The target is a DUF1637 domain-containing protein from Peptoniphilaceae.

Target sequence: MIGYVGSMPGKVFKEKEFTLVKKVLASGEIIENHNHPGFTVLVTIVKGEIKVLLNDEEDRDFEPGKVLKFDGENFISIEAIKDSEFFVTLIKKNE

Starting antibody Fv, with its heavy chain (HC) and light chain (LC) each numbered sequentially: VH: EVQLVESGGGLVQPGGSLRLSCAASGFTDDDDQVHWVRQAPGKGLEWVGWINLDYGITDYADSVKGRFTISADTSKNTAYLQMNSLRAEDTAVYYCARQEYNRIYWGQGTLVTVSS VL: DIQMTQSPSSLSASVGDRVTITCRASQDVYKYVAWYQQKPGKAPKLLIYSSKKLASGVPSRFSGSGSGTDFTLTISSLQPEDFATYYCQQALHRHLTFGQGTKVEIK

Co-folded model of the target and the binder:
């Protein structure tokens, strides 16, 4: 089959080169501080609005149509300002 | 609730090999990072290496690079430290430590003695 | 590698004393410093993470502060069970590095 469609929360695709995770958060829910060493991380918001902290200092608000990229060595926490849906793409670094 | 049990320590001659195991229980997953840390008698704590369990990505301290290998068997919830070409200075209590979010949980340690 | 320089290397104190231990990182580690207590023959026990957050089950007499490069662990009123060795640790980078330790002894 050419082309695969995934829409369920959790690990949508887990491939050799990348993992893609769908997150669904209710307003006020928090993903606590964590990191992903060895990966480049993309956060793509498709519904709602989220607040992101990088290393507890870089406060950013995201709405649909925006993508965050950061080095996975850094820590991230996320708070849903509204009911939100977003994708986290973990791309394995070449080392 | 999370428990880590190291095993495989013992007495070994210089140049010998030993494999340590770190078995986890009470695991509820999402954070896949395991560190190995050692403490020589009367000394401080020294990081040995680390593994990402999901992809097997590893990193090592310079003092053990090329001699030690970290691996994992996720079906058994177990990480391993293979130690080759052991030297007297590798004598230490070896701890495995599991990182969940920004918190680290330690096992009780297993003693490795490298002596003739 | 990020060097962690801990001070003092040892101190003597009495029950009820206020004890302060400091730690300096060789580069900015933001708030990602943890403090551990270790008694002879035991694994390190987490006291403080993220510079100032108290780990579960740790008495409120323990507190932490600092960000960037300078960090402090404080015991507000020393108790008999607090005589131990204390370590700071940076947790920003996966190559974990530790201070050399501070032995707190009974006076």
């Amino acid at each position: 089959m050419i082309g695969y469609v995934g829409s369920m929360p959790g690990k949508v695709f887990k491939e050799k080169e990348f993992t893609l995770v769908k997150k669904v958060l209710a307003s006020g829910e928090i993903i606590e501080n964590h990191n992903h060493p060895g990966f480049t991380v993309l956060v793509t918001i498709v519904k709602g609005e989220i607040k992101v902290l990088l290393n507890d200092e870089e406060d950013r608000d995201f709405e649909p149509g925006k993508v965050l990229k950061f080095d996975g060595e850094n820590f991230i926490s996320i708070e849903a300002i509204k009911d939100s849906e977003f994708f986290v793409t973990l791309i394995k670094k070449n080392e | 609730e999370v428990q880590l049990v190291e095993s495989g320590g013992g007495l070994v001659q210089p140049g010998g090999s030993l494999r340590l195991s770190c078995a986890a229980s009470g695991f509820t997953d999402d954070d896949d990072q395991v560190h190995w840390v050692r403490q020589a008698p009367g000394k401080g704590l020294e990081w040995v290496g680390w593994i990402n369990l999901d992809y097997g990505i590893t990193d090592y301290a310079d003092s053990v690079k090329g001699r030690f290998t970290i691996s994992a068997d996720t079906s058994k919830n177990t990480a391993y430290l293979q130690m080759n070409s052991l030297r007297a200075e590798d004598t230490a209590v070896y701890y495995c430590a599991r990182q969940e979010y920004n918190r680290i949980y330690w096992g009780q340690g297993t003693l490795v003695t490298v002596s003739s | 590698d990020i060097q962690m320089t801990q001070s003092p290397s040892s101190l003597s104190a009495s029950v009820g004393d206020r004890v302060t231990i400091t730690c300096r990182a060789s580069q900015d580690v933001y708030k990602y410093v943890a403090w551990y207590q270790q008694k002879p023959g035991k694994a390190p026990k987490l006291l403080i993470y993220s510079s100032k957050k108290l780990a579960s089950g740790v008495p409120s007499r323990f507190s932490g502060s600092g960000s960037g490069t300078d960090f402090t662990l404080t015991i507000s009123s020393l108790q008999p069970e607090d005589f131990a060795t204390y370590y700071c640790q940076q947790a920003l980078h996966r190559h974990l590095t530790f201070g050399q330790g501070t032995k707190v002894e009974i006076k």

Every structure and outcome here is a computed prediction, and none has been confirmed by experiment.

## Candidate 1

HC Trp50 rests against target Pro37, and LC Arg94 forms a salt bridge with target Glu73. What is your best estimate: does HC Trp50Tyr with LC Arg94Ile strengthen, weaken or preserve binding?

Result: Weakens it greatly, by this estimate. The complex cannot be modelled reliably. A smaller ring and a lost charge could both matter, but their effects cannot be separated.

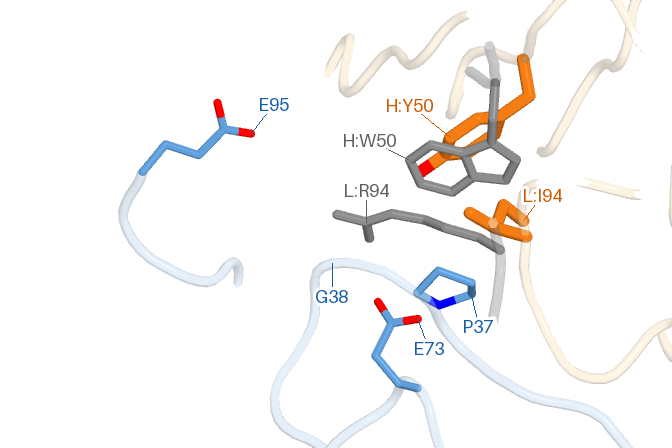
HC Trp50Tyr and LC Arg94Ile, with old side chains gray, new ones orange, and target Pro37, Gly38, Glu73 and Glu95 blue. Throughout, dashed lines are the polar contacts of just the one model drawn; the text follows the consensus of the predictions, so the two can differ.

## Candidate 2

LC Tyr32 hydrogen-bonds to target Asn33 and Asp56 and lies against Asn33, Asn55 and Phe75. Relative to the parent, the best design so far, would LC Tyr32Phe be expected to raise or lower binding?

Result: Neither; predicted binding is about the same, and the parent stays. Phenylalanine keeps the packing without the hydrogen bonds, suggesting that the ring matters more than the hydroxyl.

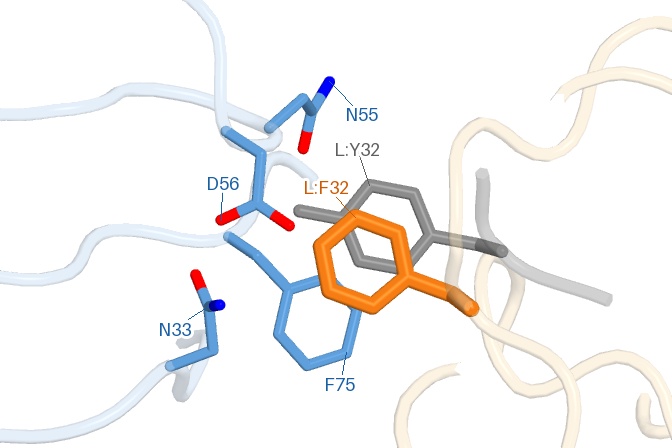
LC Tyr32Phe beside target Asn33, Asn55, Asp56 and Phe75.

## Candidate 3

LC Leu92, like LC Tyr32, touches target Phe75. Would a variant combining LC Tyr32Phe and LC Leu92Gln bind more weakly than the parent, or more strongly?

Result: More strongly, as predicted here, and both substitutions carry forward. Gln92 only grazes the target, but neighbouring LC His93 and the backbone of LC Arg94 gain contacts with target Glu73. Since Tyr32Phe alone is neutral, glutamine probably supplies the gain, perhaps by settling its loop against this polar surface.

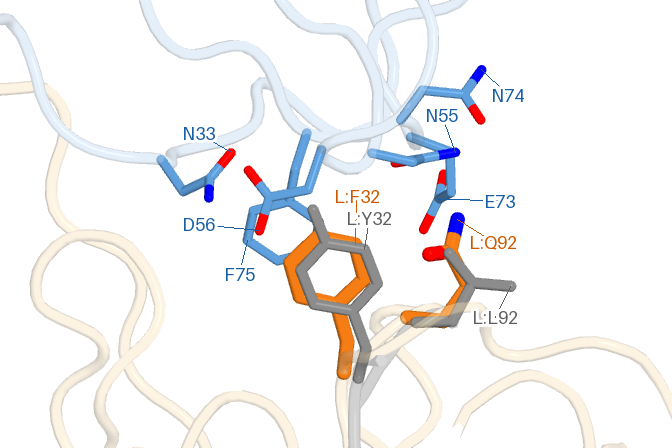
LC Tyr32Phe and Leu92Gln near target Asn33, Asn55, Glu73 and Phe75.

## Candidate 4

HC Asn102 touches target Asn33 and Phe75 and shares a backbone hydrogen bond with Asn33, while LC Lys31 brushes target Asp56. Would you estimate that HC Asn102Asp with LC Lys31Arg strengthens, weakens or preserves binding?

Result: Weakens it sharply, by this estimate. No dependable arrangement emerges. A negative charge beside target Phe75 may be unwelcome, though either substitution could be responsible.

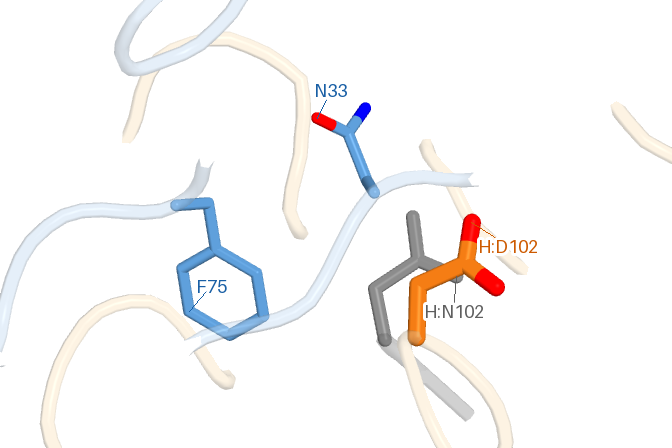
HC Asn102Asp with target Asn33 and Phe75.

## Candidate 5

LC Ser51 makes no lasting target contact, whereas HC Asn102 meets target Asn33 and Phe75. Would HC Asn102Asp with LC Ser51Ala be expected to raise or lower binding?

Result: Lower it greatly, the prediction says, and the antibody's placement is uncertain. Suspicion falls on Asp102, shared with the previous candidate, which nearby target Glu32 might repel.

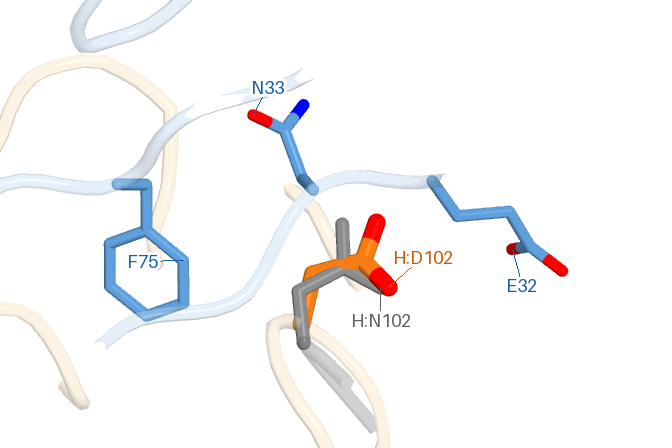
HC Asn102Asp overlaid on the parent's pose, with target Glu32, Asn33 and Phe75.

## Candidate 6

LC Ala91 scarcely reaches target Phe75. Would the LC Ala91Ile variant bind more weakly than the parent, or more strongly?

Result: More strongly, by prediction, and it becomes the parent. Isoleucine now presses against target Phe75. The larger hydrophobic side chain probably fills spare room beside the ring, outweighing a lost backbone hydrogen bond between HC Asp54 and target Lys14.

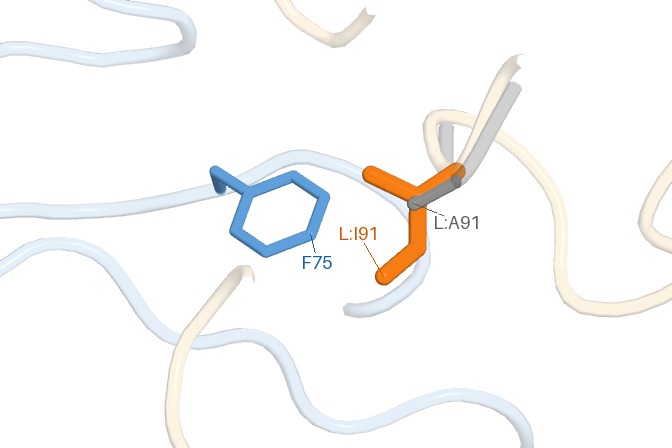
LC Ala91Ile beside target Phe75.

## Candidate 7

HC Ile57 sits against target Phe39 and Lys92, and LC Tyr30 against target Asn55 and Glu57. By your estimate, does HC Ile57Tyr with LC Tyr30Gly strengthen, weaken or preserve binding?

Result: Weakens it severely, by this estimate. There is no trustworthy structure to inspect. Tyrosine may crowd its site, while glycine removes a packing side chain and may loosen its loop.

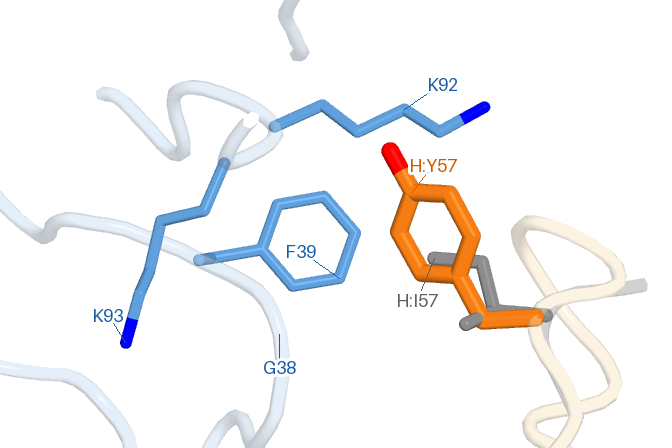
HC Ile57Tyr overlaid on the parent's pose, with target Gly38, Phe39, Lys92 and Lys93.

## Candidate 8

In the current parent, HC Asn102 leans on target Phe75. Would HC Asn102Asp alone be expected to raise or lower binding?

Result: Lower it, as modelled. Aspartate holds no stable contact, and HC Tyr55 loses hydrogen bonds to target Glu15, Phe18 and Thr19, although other contacts appear. Because the two side chains are similar in size, the added charge is the likely cause.

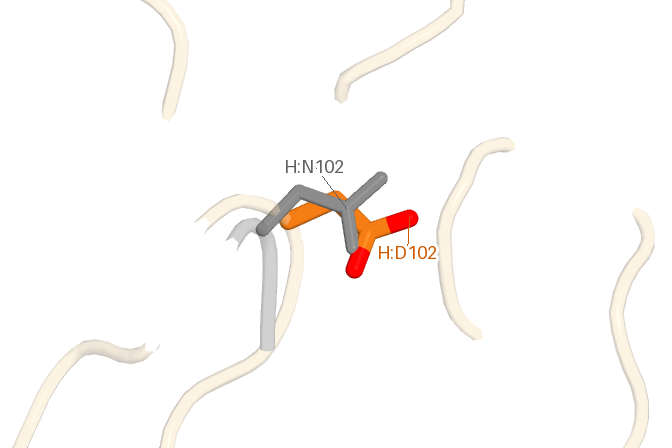
HC Asn102Asp, with the parent overlaid on the candidate's pose and no target residue drawn.

## Candidate 9

HC Asp31 skims target Lys11, His36 and Leu90, while LC Tyr30 contacts target Asn55 and Glu57. Would a variant with HC Asp31Leu and LC Tyr30Gln bind more weakly or more strongly?

Result: Far more weakly, the prediction suggests. No convincing complex forms. Losing the tyrosine's broad packing surface may be costly, but this pair alone cannot show that.

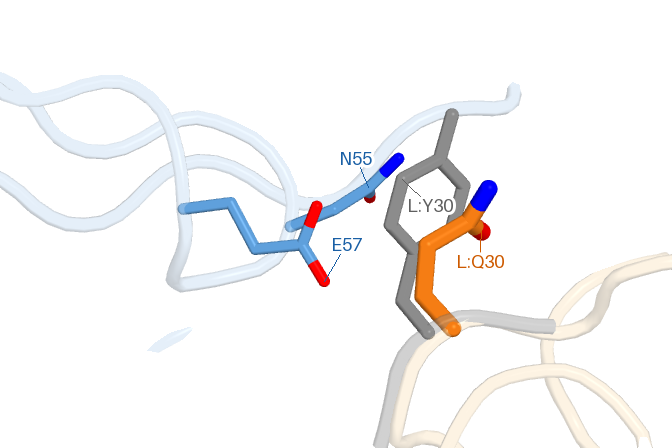
LC Tyr30Gln with target Asn55 and Glu57.

## Candidate 10

HC Asp31 has only glancing contact with target Lys11, His36 and Leu90. What is your estimate for HC Asp31Tyr: does it strengthen, weaken or preserve binding?

Result: Preserves it, by this estimate, so the parent is retained. The ring meets target His36, and HC Asp54 regains its backbone hydrogen bond to target Lys14. These contacts apparently bring little net benefit.

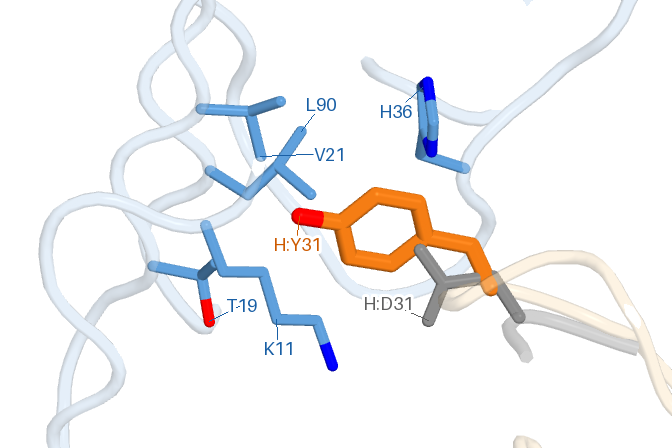
HC Asp31Tyr among target Lys11, Thr19, Val21, His36 and Leu90.

## Candidate 11

HC Gln33 hydrogen-bonds to target Asn35 and touches Pro37. Relative to the parent, would HC Gln33Ile be expected to raise or lower binding?

Result: Lower it a great deal, as computed. Isoleucine still touches target Pro37 but cannot supply the hydrogen bond, and LC Arg94 loses its salt bridge to target Glu73. The glutamine amide probably helps position both chains.

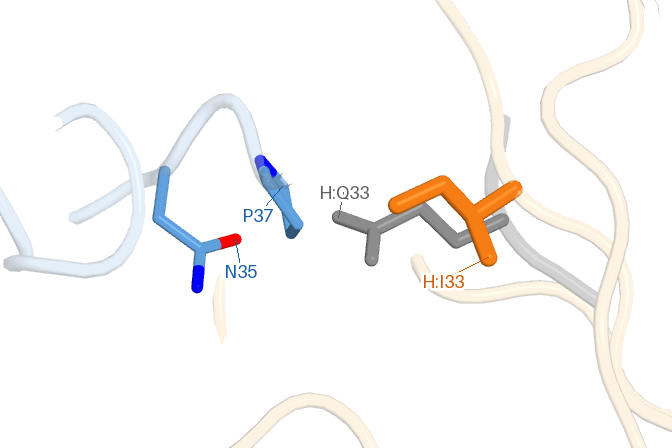
HC Gln33Ile beside target Asn35 and Pro37.

## Candidate 12

HC Trp50 lays its rings against target Pro37. Would the HC Trp50Val variant bind more weakly than the parent, or more strongly?

Result: More weakly, by prediction. Valine makes no consistent contact, and HC Tyr55 loses its bonds to the backbone of target Glu15 and Phe18. Proline packs well against aromatic faces, and valine is probably too short to replace one.

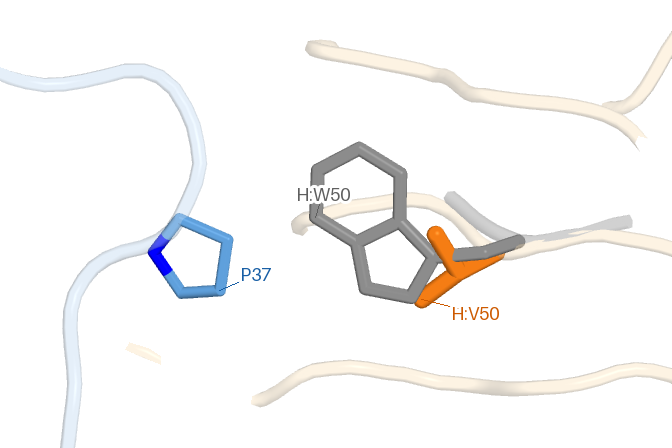
HC Trp50Val with target Pro37.

## Candidate 13

HC Asn102 rests on target Phe75. Would you estimate that HC Asn102Thr strengthens, weakens or preserves binding?

Result: Preserves it, by this estimate, and the parent keeps asparagine. Threonine contacts target Asn33 and Phe75, suggesting that another small, uncharged polar residue can serve here.

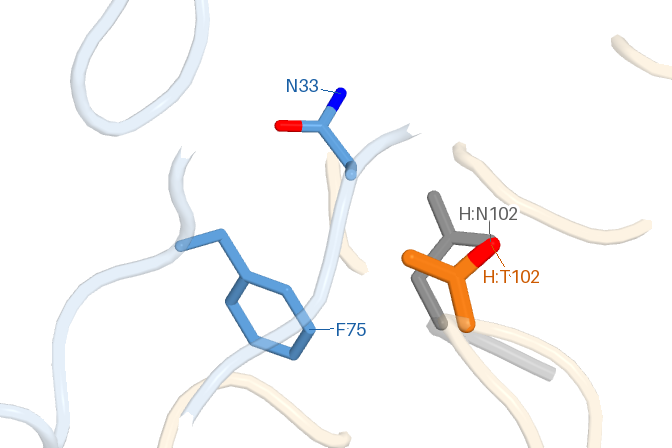
HC Asn102Thr beside target Asn33 and Phe75.

## Candidate 14

LC His93 touches target Glu73, and HC Asn102 touches target Phe75. Would HC Asn102Lys with LC His93Asp be expected to raise or lower binding?

Result: Lower it steeply, according to the prediction, which cannot place the antibody with confidence. Lysine may be too long for its site, and aspartate may repel target Glu73; neither is tested alone.

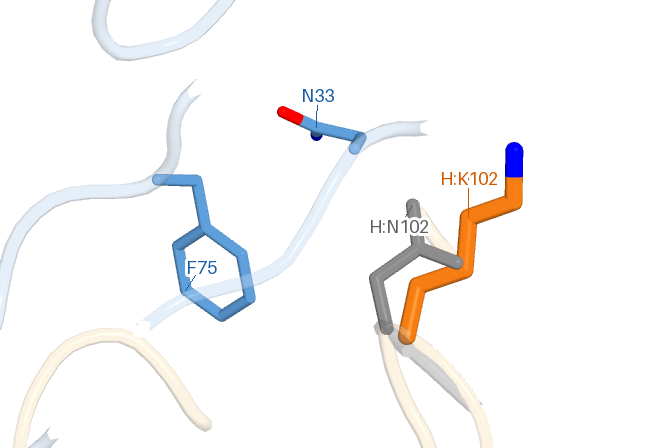
HC Asn102Lys with target Asn33 and Phe75.

## Candidate 15

HC Asp31 lightly brushes target Lys11, His36 and Leu90. Would a variant carrying only HC Asp31Leu bind more weakly or more strongly?

Result: Probably neither; predicted binding is roughly equal, and the parent stays. Leucine finds no steady partner. This tolerance points to LC Tyr30Gln, alone or in combination, as the problem in candidate 9.

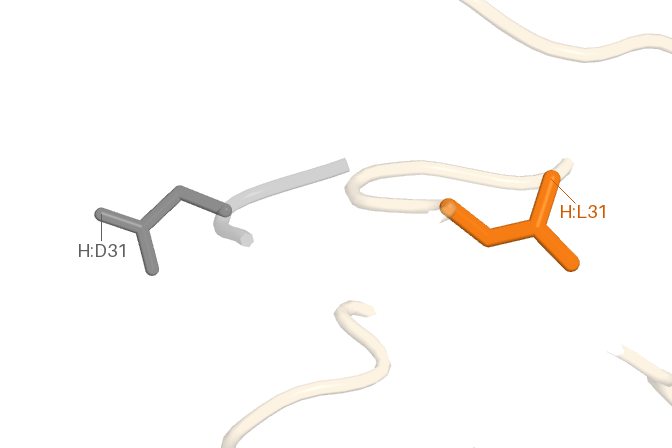
HC Asp31Leu, with the parent overlaid on the candidate's pose and no target residue drawn.

## Candidate 16

HC Asn52 hardly reaches target Phe39, while LC Tyr30 lies against target Asn55 and Glu57. By your best estimate, does HC Asn52Gln with LC Tyr30Arg strengthen, weaken or preserve binding?

Result: Strengthens it, by this estimate, and both substitutions join the parent. The longer glutamine packs against target Phe39, while arginine keeps contact with target Asn55 and forms a salt bridge with Glu57. Added reach and complementary charge may each help, but their shares are unknown.

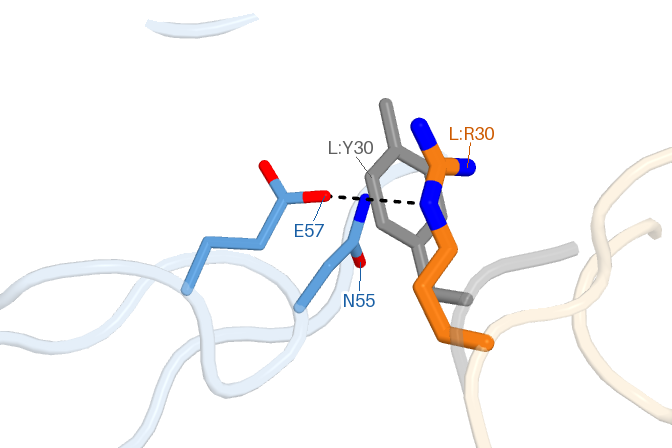
LC Tyr30Arg beside target Asn55 and Glu57.

## Candidate 17

LC Lys31 now forms a salt bridge with target Asp56, and LC Arg94 holds target Glu73 by a salt bridge and a backbone hydrogen bond. Would LC Lys31Arg with LC Arg94Val be expected to raise or lower binding?

Result: Neither; predicted binding hardly moves, and the parent is unchanged. Arg31 keeps the bridge to target Asp56, while Val94 retains only the backbone bond. A new hydrogen bond from LC His93 to target Glu73 may compensate.

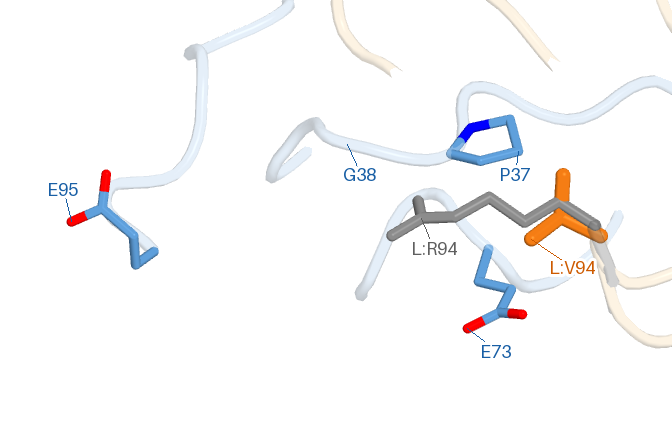
LC Arg94Val with target Pro37, Gly38, Glu73 and Glu95.

## Candidate 18

HC Asn102 touches target Phe75 and bonds to the Asn33 backbone, while LC Arg94 pairs with target Glu73. Would a variant with HC Asn102Asp and LC Arg94Val bind more weakly or more strongly?

Result: Much more weakly, as modelled. Val94 keeps its backbone bond and touches target Pro37, but Asp102 loses steady contact. Aspartate is the likelier cause, given candidate 8, though the missing salt bridge may add to the cost.

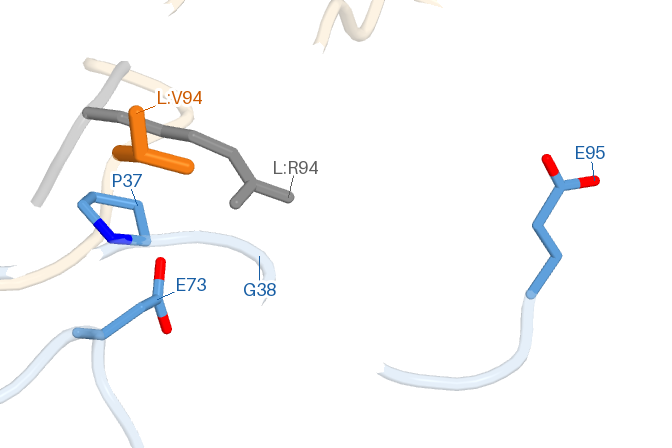
LC Arg94Val near target Pro37, Gly38, Glu73 and Glu95.

## Which design comes out best?

Candidate 16 does, carrying HC Asn52Gln and LC Tyr30Arg, Tyr32Phe, Ala91Ile and Leu92Gln. Its predicted binding is far better than the starting design's, with moderate confidence in the modelled interface.

Final sequence: VH: EVQLVESGGGLVQPGGSLRLSCAASGFTDDDDQVHWVRQAPGKGLEWVGWIQLDYGITDYADSVKGRFTISADTSKNTAYLQMNSLRAEDTAVYYCARQEYNRIYWGQGTLVTVSS VL: DIQMTQSPSSLSASVGDRVTITCRASQDVRKFVAWYQQKPGKAPKLLIYSSKKLASGVPSRFSGSGSGTDFTLTISSLQPEDFATYYCQQIQHRHLTFGQGTKVEIK

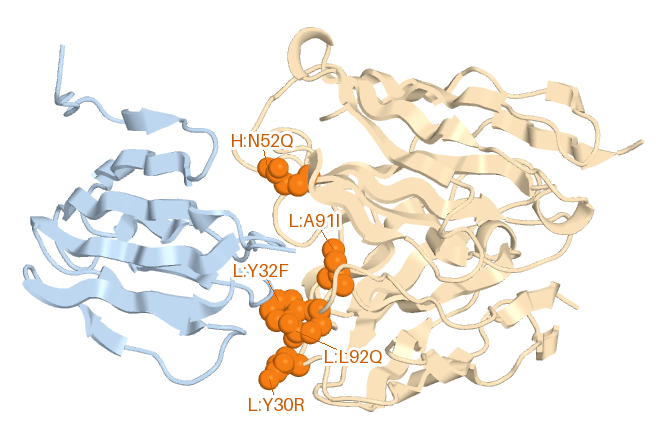
The whole final complex, with the target pale blue, the binder pale orange and the substituted side chains as orange spheres.

## What does this target want from a binder?

The predictions favor hydrophobic packing around target Phe75, supplied by LC Phe32 and Ile91, with polar LC Gln92 hydrogen-bonding to target Asn55. Positive side chains at LC 30 and 31 appear to suit target Glu57 and Asp56.

On the heavy chain, they favor a hydrogen-bonding glutamine at 33 for target Asn35 and a large aromatic at 50 for target Pro37. HC Gln52, Tyr55 and Ile57 surround target Phe39. HC Asp54 pairs with target Lys11 and Lys14, and HC Tyr101 and Arg103 meet target Glu32, though no candidate varies these three. HC 31 appears tolerant, and the salt bridge from LC 94 seems dispensable in at least one setting.

Predicted binding fares best with a small, neutral residue at HC 102, so avoid aspartate there. Also avoid removing the amide at HC 33 or shrinking HC Trp50, and be wary of glycine or glutamine at LC 30, each seen only in an unfavorable pair.